# Tuning a minibinder against a DUF1573 protein

The surface this binder covers runs from a helix bearing basic and greasy side chains, across a short strand with exposed backbone, to the loops beyond. It belongs to a DUF1573 domain-containing protein from Eubacteriales. The binder is a helical miniprotein of 81 residues.

Target sequence: MKDVIYDEFQNKVDEVLIRHANLLDILSKMGDAASKTNRSVIKSITNCGCVTLNVAKVDIPENLSYDALKEYKSEHLHGKPCPVCREKIEEELGRLEFYIAAICNTLDISMYDVLLKEYKKISTLGRYSLY

Starting binder: GKQKEYEFSYLSNLFRILYQDMSDDDDDEEDKENYAKFAYKIVKQLLGDEAKKIVSFFLYFVKNGLSLEDFLKAFEEFMNQ

The predicted pose of the binder on its target:
Amino acid sequence: MKDVIYDEFQNKVDEVLIRHANLLDILSKMGDAASKTNRSVIKSITNCGCVTLNVAKVDIPENLSYDALKEYKSEHLHGKPCPVCREKIEEELGRLEFYIAAICNTLDISMYDVLLKEYKKISTLGRYSLY
Amino acid sequence: GKQKEYEFSYLSNLFRILYQDMSDDDDDEEDKENYAKFAYKIVKQLLGDEAKKIVSFFLYFVKNGLSLEDFLKAFEEFMNQ
Repeated sequence: MKDVIYDEFQNKVDEVLIRHANLLDILSKMGDAASKTNRSVIKSITNCGCVTLNVAKVDIPENLSYDALKEYKSEHLHGKPCPVCREKIEEELGRLEFYIAAICNTLDISMYDVLLKEYKKISTLGRYSLY
Repeated sequence: GKQKEYEFSYLSNLFRILYQDMSDDDDDEEDKENYAKFAYKIVKQLLGDEAKKIVSFFLYFVKNGLSLEDFLKAFEEFMNQ
């Protein structure tokens, strides 16, 4: 049933996007959706304040093991998006997913197959994944 | 070393995100001020007193539509001195 939902979503996006099926338009809008996703997260910090970000200068000893290095985290995120900010962030994430599906439709790529391949990769490599 | 590379990488990501957001004409002057305050806060927390100079230089690039990559190159040179 999960793979059916991905297929149904991808098909619905194809049906909705009739007048704007040009590749360059879709790529432009996907870039915009990614930017607005970032912007909505940043505004929860800069405008609302429901989320706060602080960074501390960290003096990293040379002799630390890799596992001990994790305890020297310099970035600290506090709070969670309030309902208004959460709704906005979810809205922008949804637009991003919409245009990802549109790219997949344009290039005849299965969105579910992409997800599954990535899931198998990260499940196999774990912390050795290259990101 | 590792600390300097971390600081440069982290702040470069900050500047990339803010350059993109601040170049969007949808924002008013209060939004732009909030971005500038945020940039100053984070840069000051990592680089201290140099923050005013660095952020002012960044904002000059944003205001005049100058290349982000040219700013980041100059910033990298600053960090390596």

Every structure here, and every verdict on whether binding rises, falls or holds, is computed rather than measured. Each variant is built on the current lead and compared with it, and replacements always refer to the binder.

## 1. Positions 7, 21 and 68

This variant combines p.Glu7Tyr, p.Asp21Glu and p.Leu68Ile. Glu7 grazes target Lys57, Asp21 rests against target Arg39, and Leu68 has no lasting target contact. Which way, if any, does predicted binding move?

It stays about where it is, so the starting design remains the lead. Tyr7 hydrogen-bonds to the backbone of target Val58, Glu21 adds a salt bridge to target Arg39, and Ile68 stays clear of the target. Binder Gln20 stops packing on target Ser35, so gains and losses may cancel.

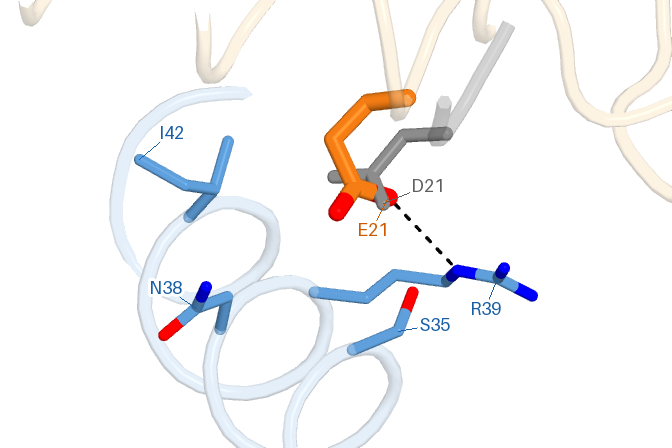
The p.Asp21Glu site with target Ser35, Asn38, Arg39 and Ile42; old side chains are gray, new ones orange and target residues blue. Here and below, any dashes link polar atoms that lie close in one sampled model; the description keeps to bonds found in a majority of the models.

## 2. Position 10

Tyr10 packs against target Val55 and Glu75 and hydrogen-bonds to the latter. Does p.Tyr10Arg give the target a stronger predicted partner?

No, a far weaker one, with no reliable placement on the target. Arginine could in principle pair with the glutamate, but a flexible, charged chain is probably a poor substitute for a ring lying against valine.

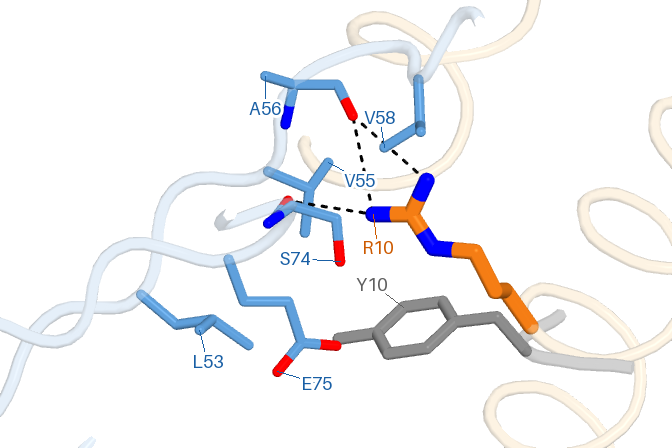
The p.Tyr10Arg site with target Leu53, Val55, Ala56, Val58, Ser74 and Glu75.

## 3. Position 45

Gln45 hydrogen-bonds to target Asn54 and the backbone of target Val55. Is the p.Gln45Trp version predicted to be the better binder?

No, it is poorer. Tryptophan packs on the same residues without those bonds, and nearby binder Lys41 loses its own bonds to the strand. This stretch seems to value polar partners over bulk.

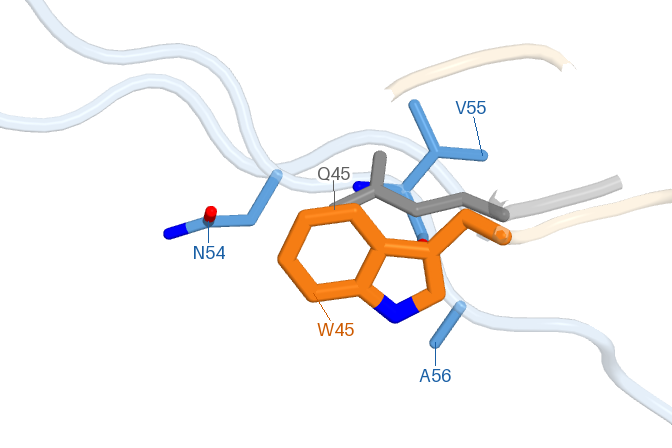
The p.Gln45Trp site with target Asn54, Val55 and Ala56.

## 4. Positions 7, 42 and 45

Next come p.Glu7Gly, p.Ile42Val and p.Gln45Ile. Glu7 skims target Lys57, Ile42 packs on target Leu53 and Val55, and Gln45 bonds to the strand. Is the prediction a gain, a loss or a wash?

A large loss, leaving no trustworthy model of the complex. Glycine can loosen a helix, valine fills less space, and isoleucine lacks glutamine's bonding amide. Any of these could contribute.

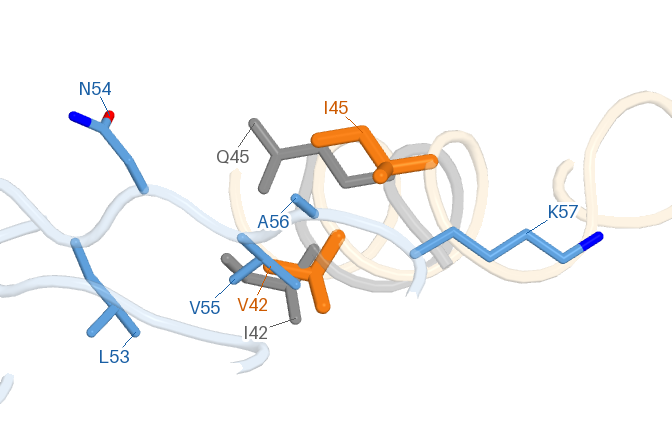
The p.Gln45Ile and p.Ile42Val sites with target Leu53, Asn54, Val55, Ala56 and Lys57.

## 5. Position 41

Lys41 hydrogen-bonds to target Asn54 and the backbone of target Leu53. Would p.Lys41Leu strengthen the modelled grip?

No, it weakens it. Leucine only brushes target Leu53, and contacts around target Ser35 rearrange. The likely cost is losing a long side chain that donates hydrogen bonds to the strand.

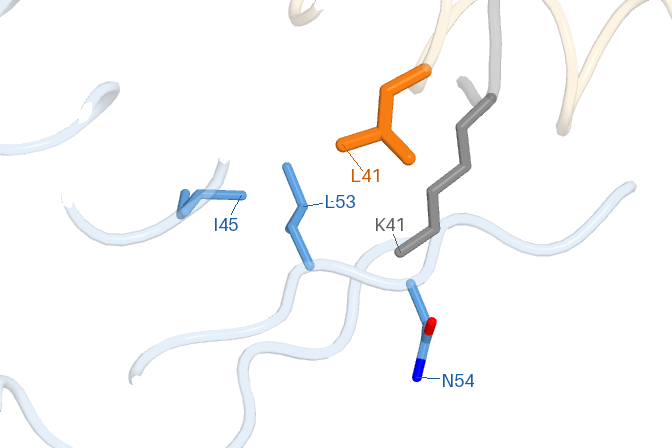
The p.Lys41Leu site with target Ile45, Leu53 and Asn54.

## 6. Position 46

Leu46 sits against target Val55. Does p.Leu46Tyr compromise predicted binding?

Yes, it does. Tyrosine keeps that contact, reaches target Lys57 and hydrogen-bonds to target Ser74, but binder Gln45 loses its bonds to the strand. The larger ring may displace its neighbor, and the extra contacts do not compensate.

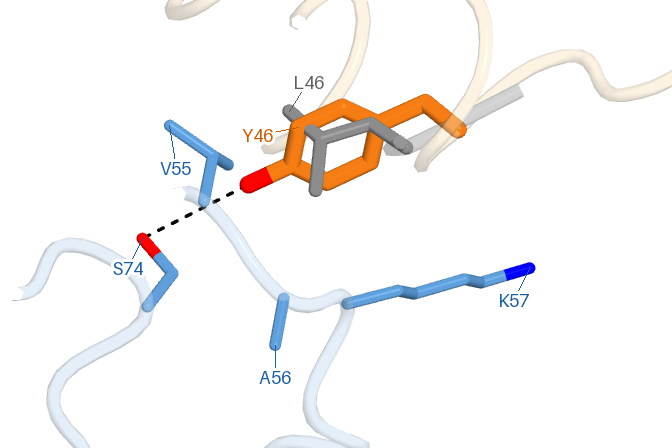
The p.Leu46Tyr site with target Val55, Ala56, Lys57 and Ser74.

## 7. Positions 7, 26 and 78

Here p.Glu7Tyr joins p.Asp26Glu and p.Phe78Ile. Glu7 and Asp26 make only glancing contact with target Lys57 and Arg39, respectively, and Phe78 has no steady target partner. In what direction, if any, does computed binding go?

Upward, and all three replacements enter the current lead. Tyr7 again bonds to the backbone of target Val58, while binder Tyr6 switches from the side chain of target Ser74 to its backbone. Neither Glu26 nor Ile78 holds a target contact. Tyr7 is a tempting explanation, but it also appears in the tie of variant 1, so the credit stays with the combination.

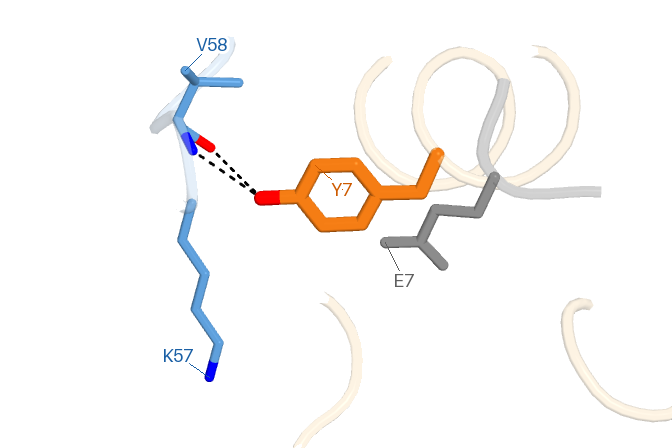
The p.Glu7Tyr site with target Lys57 and Val58.

## 8. Positions 2, 35 and 41

The replacements are p.Lys2Arg, p.Tyr35Gln and p.Lys41Arg. Lys2 engages target Glu62 and the backbone of target Leu64, Tyr35 packs on target Ile42, and Lys41 bonds to the strand. Is the target expected to get a stronger partner?

No, an equivalent one, and the lead is unchanged. Arg2 settles against target Ile60 instead, and Gln35 loses touch with the target. Arg41 preserves lysine's bonds, consistent with this position needing a long hydrogen-bond donor.

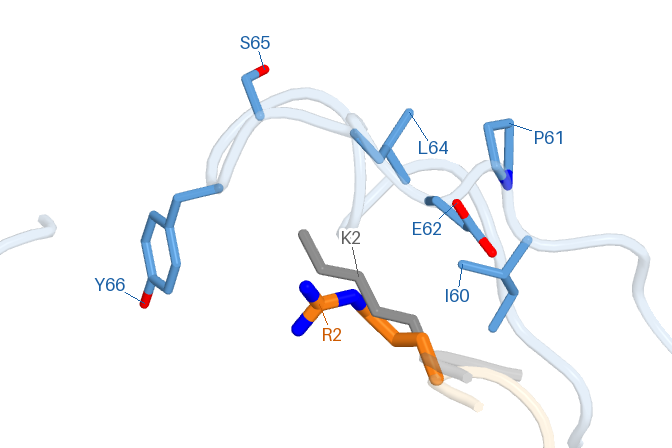
The p.Lys2Arg site with target Ile60, Pro61, Glu62, Leu64, Ser65 and Tyr66.

## 9. Positions 31 and 42

Asp31 forms a salt bridge with target Lys43 and a hydrogen bond with target Asn47, while binder Ile42 covers target Leu53 and Val55. Do p.Asp31His and p.Ile42Arg make a better binder in the model?

No, a much poorer one, whose position on the target is uncertain. Histidine removes a complementary negative charge, and arginine brings a positive one to a greasy patch. Either could be responsible.

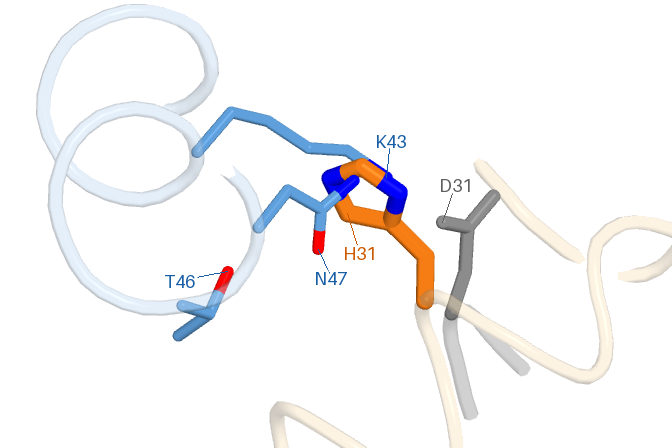
The p.Asp31His site, laid onto the earlier design's pose, with target Lys43, Thr46 and Asn47.

## 10. Positions 7, 10 and 41

This variant carries p.Tyr7Lys, p.Tyr10Phe and p.Lys41Ser. The original side chains hydrogen-bond to the target at Val58, at Glu75, and at Leu53 and Asn54, respectively. Gain, loss or wash in predicted binding?

A heavy loss, with no dependable binding pose. Lys7 would sit near the like-charged target Lys57, phenylalanine lacks tyrosine's hydroxyl, and serine is probably too short to reach the strand. Their separate effects are unknown.

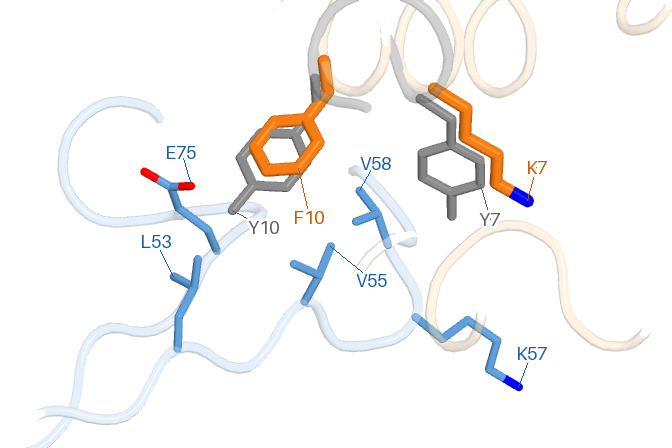
The p.Tyr10Phe and p.Tyr7Lys sites with target Leu53, Val55, Lys57, Val58 and Glu75.

## 11. Positions 7 and 46

Tyr7 bonds to the backbone of target Val58, and Leu46 packs on target Val55. Would p.Tyr7Gln with p.Leu46Ile tighten the computed grip?

No, it loosens it. Ile46 still meets the valine, but Gln7 finds no stable partner, and binder Tyr6 returns to the side chain of target Ser74. Losing Tyr7's bond is a plausible cause, though isoleucine's different branching could also matter.

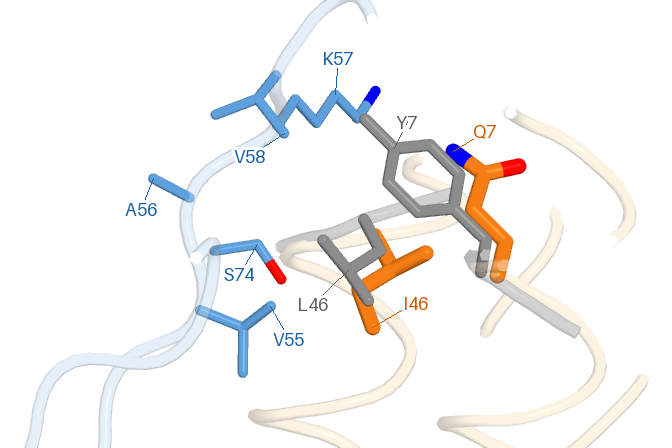
The p.Leu46Ile and p.Tyr7Gln sites with target Val55, Ala56, Lys57, Val58 and Ser74.

## 12. Position 75

Binder Phe75, in the fourth helix, makes no sustained contact with the target. Does p.Phe75Leu compromise modelled binding?

Yes, it falls below the lead. Leucine is also away from the interface, yet binder Gln45 loses its bond to target Asn54, while binder Tyr6 gains one to the backbone of target Tyr72. The contacts offer no clear explanation.

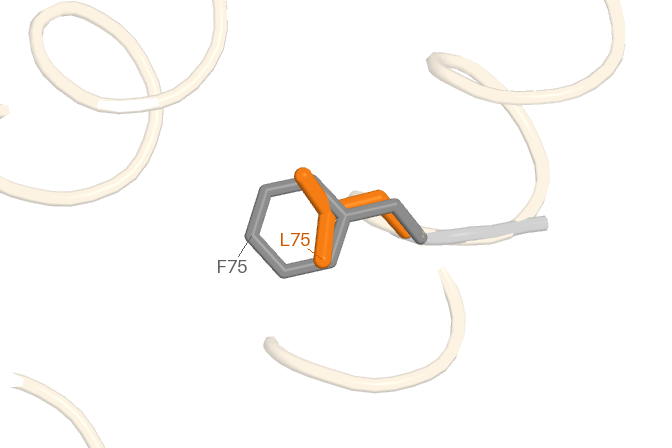
The p.Phe75Leu site, with no target residue close enough to draw.

## 13. Position 21

Asp21 packs on target Arg39 and hydrogen-bonds to it through its own backbone. Which way, if any, does p.Asp21Thr move predicted binding?

Upward, and Thr21 joins the lead. It still packs on the arginine, which now forms a salt bridge with binder Glu26. Binder Gln20 gains a bond to target Asn38, and binder Tyr6 to the backbone of target Tyr72. Position 21 apparently needs no charge, perhaps because the acidic loop nearby already supplies it.

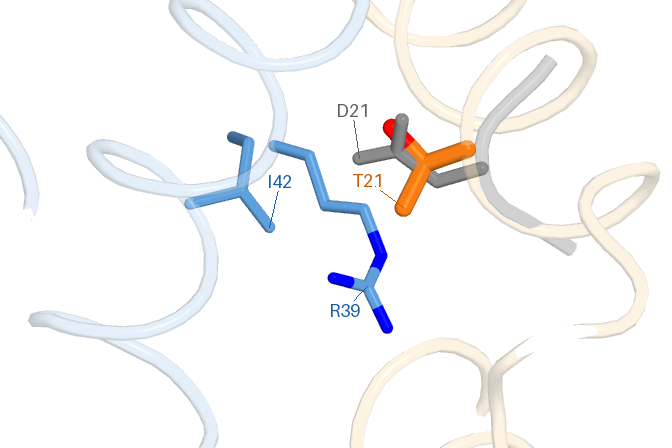
The p.Asp21Thr site with target Arg39 and Ile42.

## 14. Positions 21 and 42

Thr21 leans on target Arg39, and binder Ile42 on target Leu53 and Val55. Do p.Thr21Phe and p.Ile42Leu give the target a stronger predicted partner?

Yes, and both are carried forward. Phe21 spreads across target Asn38, Arg39 and Ile42, while Leu42 keeps isoleucine's contacts. Binder Ile17 and Gln20 give up some contact with the target helix. The ring's broader coverage may drive the gain, but Leu42 could share the credit.

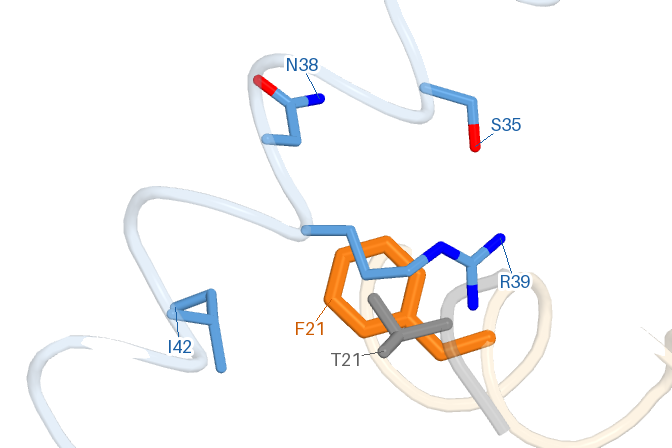
The p.Thr21Phe site with target Ser35, Asn38, Arg39 and Ile42.

## 15. Position 16

Arg16, in the binder's first helix, has no regular target partner. Is the p.Arg16Ala version expected to bind better?

No, the two are on par, and the lead keeps arginine. Alanine makes no steady contact either, suggesting that this side chain contributes little to the interface.

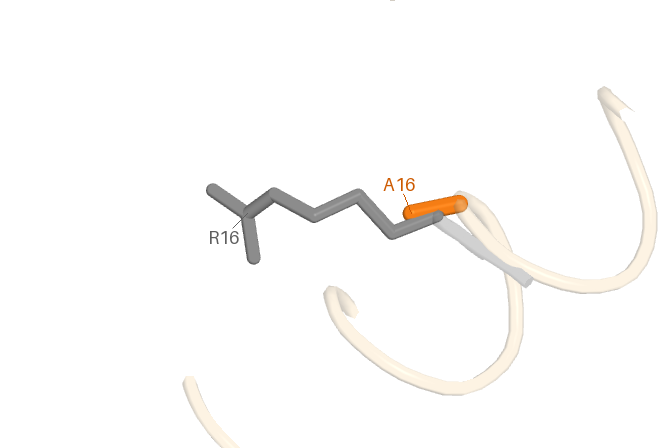
The p.Arg16Ala site, with no target residue near enough to show.

## 16. Positions 1 and 75

Here p.Gly1Ser accompanies p.Phe75Leu. Gly1 grazes target Glu62, and Phe75 lies outside the interface. Does the model call it a gain, a loss or a wash?

A wash, so neither is kept. The new residues mirror the old contacts, and binder Phe38 picks up packing on target Ile42. The setback of variant 12 does not recur, so Leu75's effect may depend on the surrounding sequence.

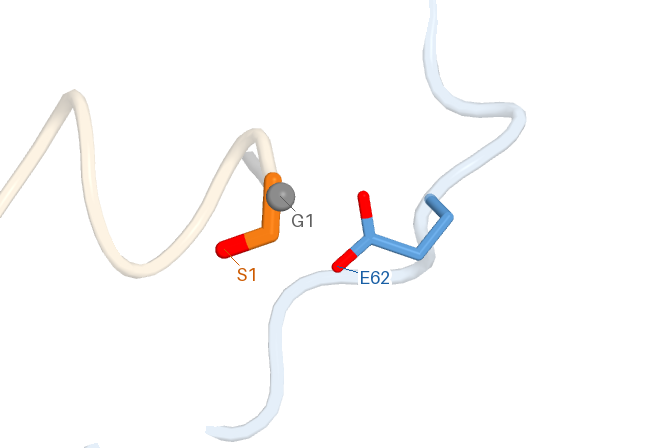
The p.Gly1Ser site with target Glu62.

## 17. Position 61

Phe61, in the binder's third helix, has no persistent target contact. Would p.Phe61Tyr strengthen the predicted grip?

No, it stays roughly level, and the lead stands. The added hydroxyl finds no target partner, which probably explains the indifference.

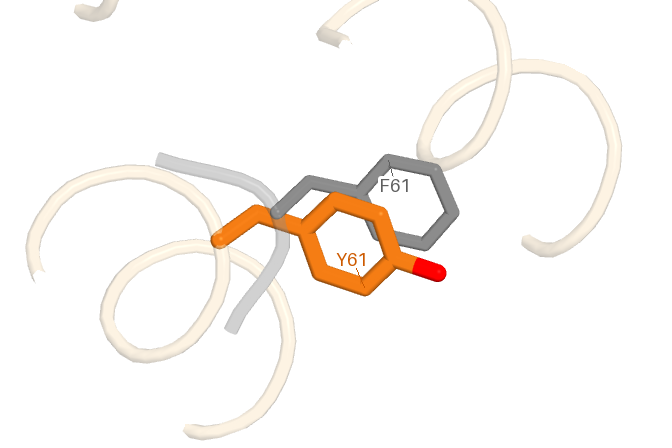
The p.Phe61Tyr site, with no target residue within drawing range.

## What this target wants

The best design is variant 14, predicted to bind far better than the start and with a confidently modelled interface. Its net changes are p.Glu7Tyr, p.Asp21Phe, p.Asp26Glu, p.Ile42Leu and p.Phe78Ile.

Final binder: GKQKEYYFSYLSNLFRILYQFMSDDEDDEEDKENYAKFAYKLVKQLLGDEAKKIVSFFLYFVKNGLSLEDFLKAFEEIMNQ

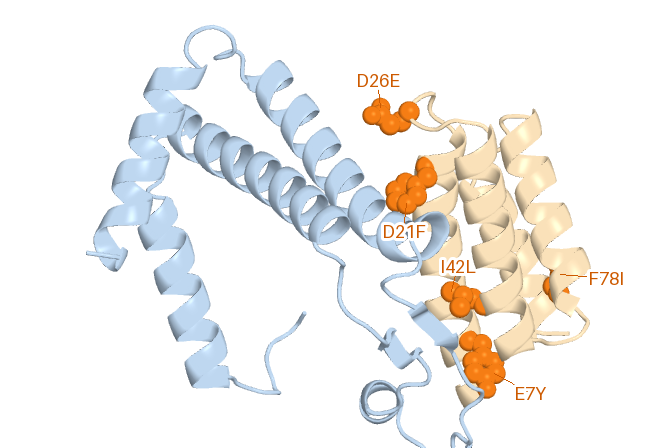
The whole final complex, with the target pale blue, the binder pale orange and side chains that differ from the start as orange spheres.

Along the target's strand and loops, the predictions favor tyrosines that both pack and hydrogen-bond: binder Tyr10 at target Val55 and Glu75, Tyr7 at target Lys57 and Val58, and Tyr6, never replaced, around target Ser74. They also favor a long donor at binder position 41, lysine or possibly arginine, and glutamine at 45 to bond with the strand. Leucines at 42 and 46 suit the greasy patch around target Val55.

Against the target's helix, the favored arrangement is an uncharged packing residue at binder position 21, phenylalanine in the best design, with binder Phe38 covering target Ile45 and Thr46. Binder Asp24, Glu26, Asp27 and Asp31 supply negative charge for target Lys36, Arg39 and Lys43.

The predictions argue against arginine at binder position 10, hydrophobic replacements at 41 or 45, and tyrosine's extra bulk at 46. With less certainty, they also discourage a smaller or charged residue at 42 and giving up Tyr7 or Asp31. Above all, they favor keeping the hydrogen bonds to the target's strand over trading them for extra packing.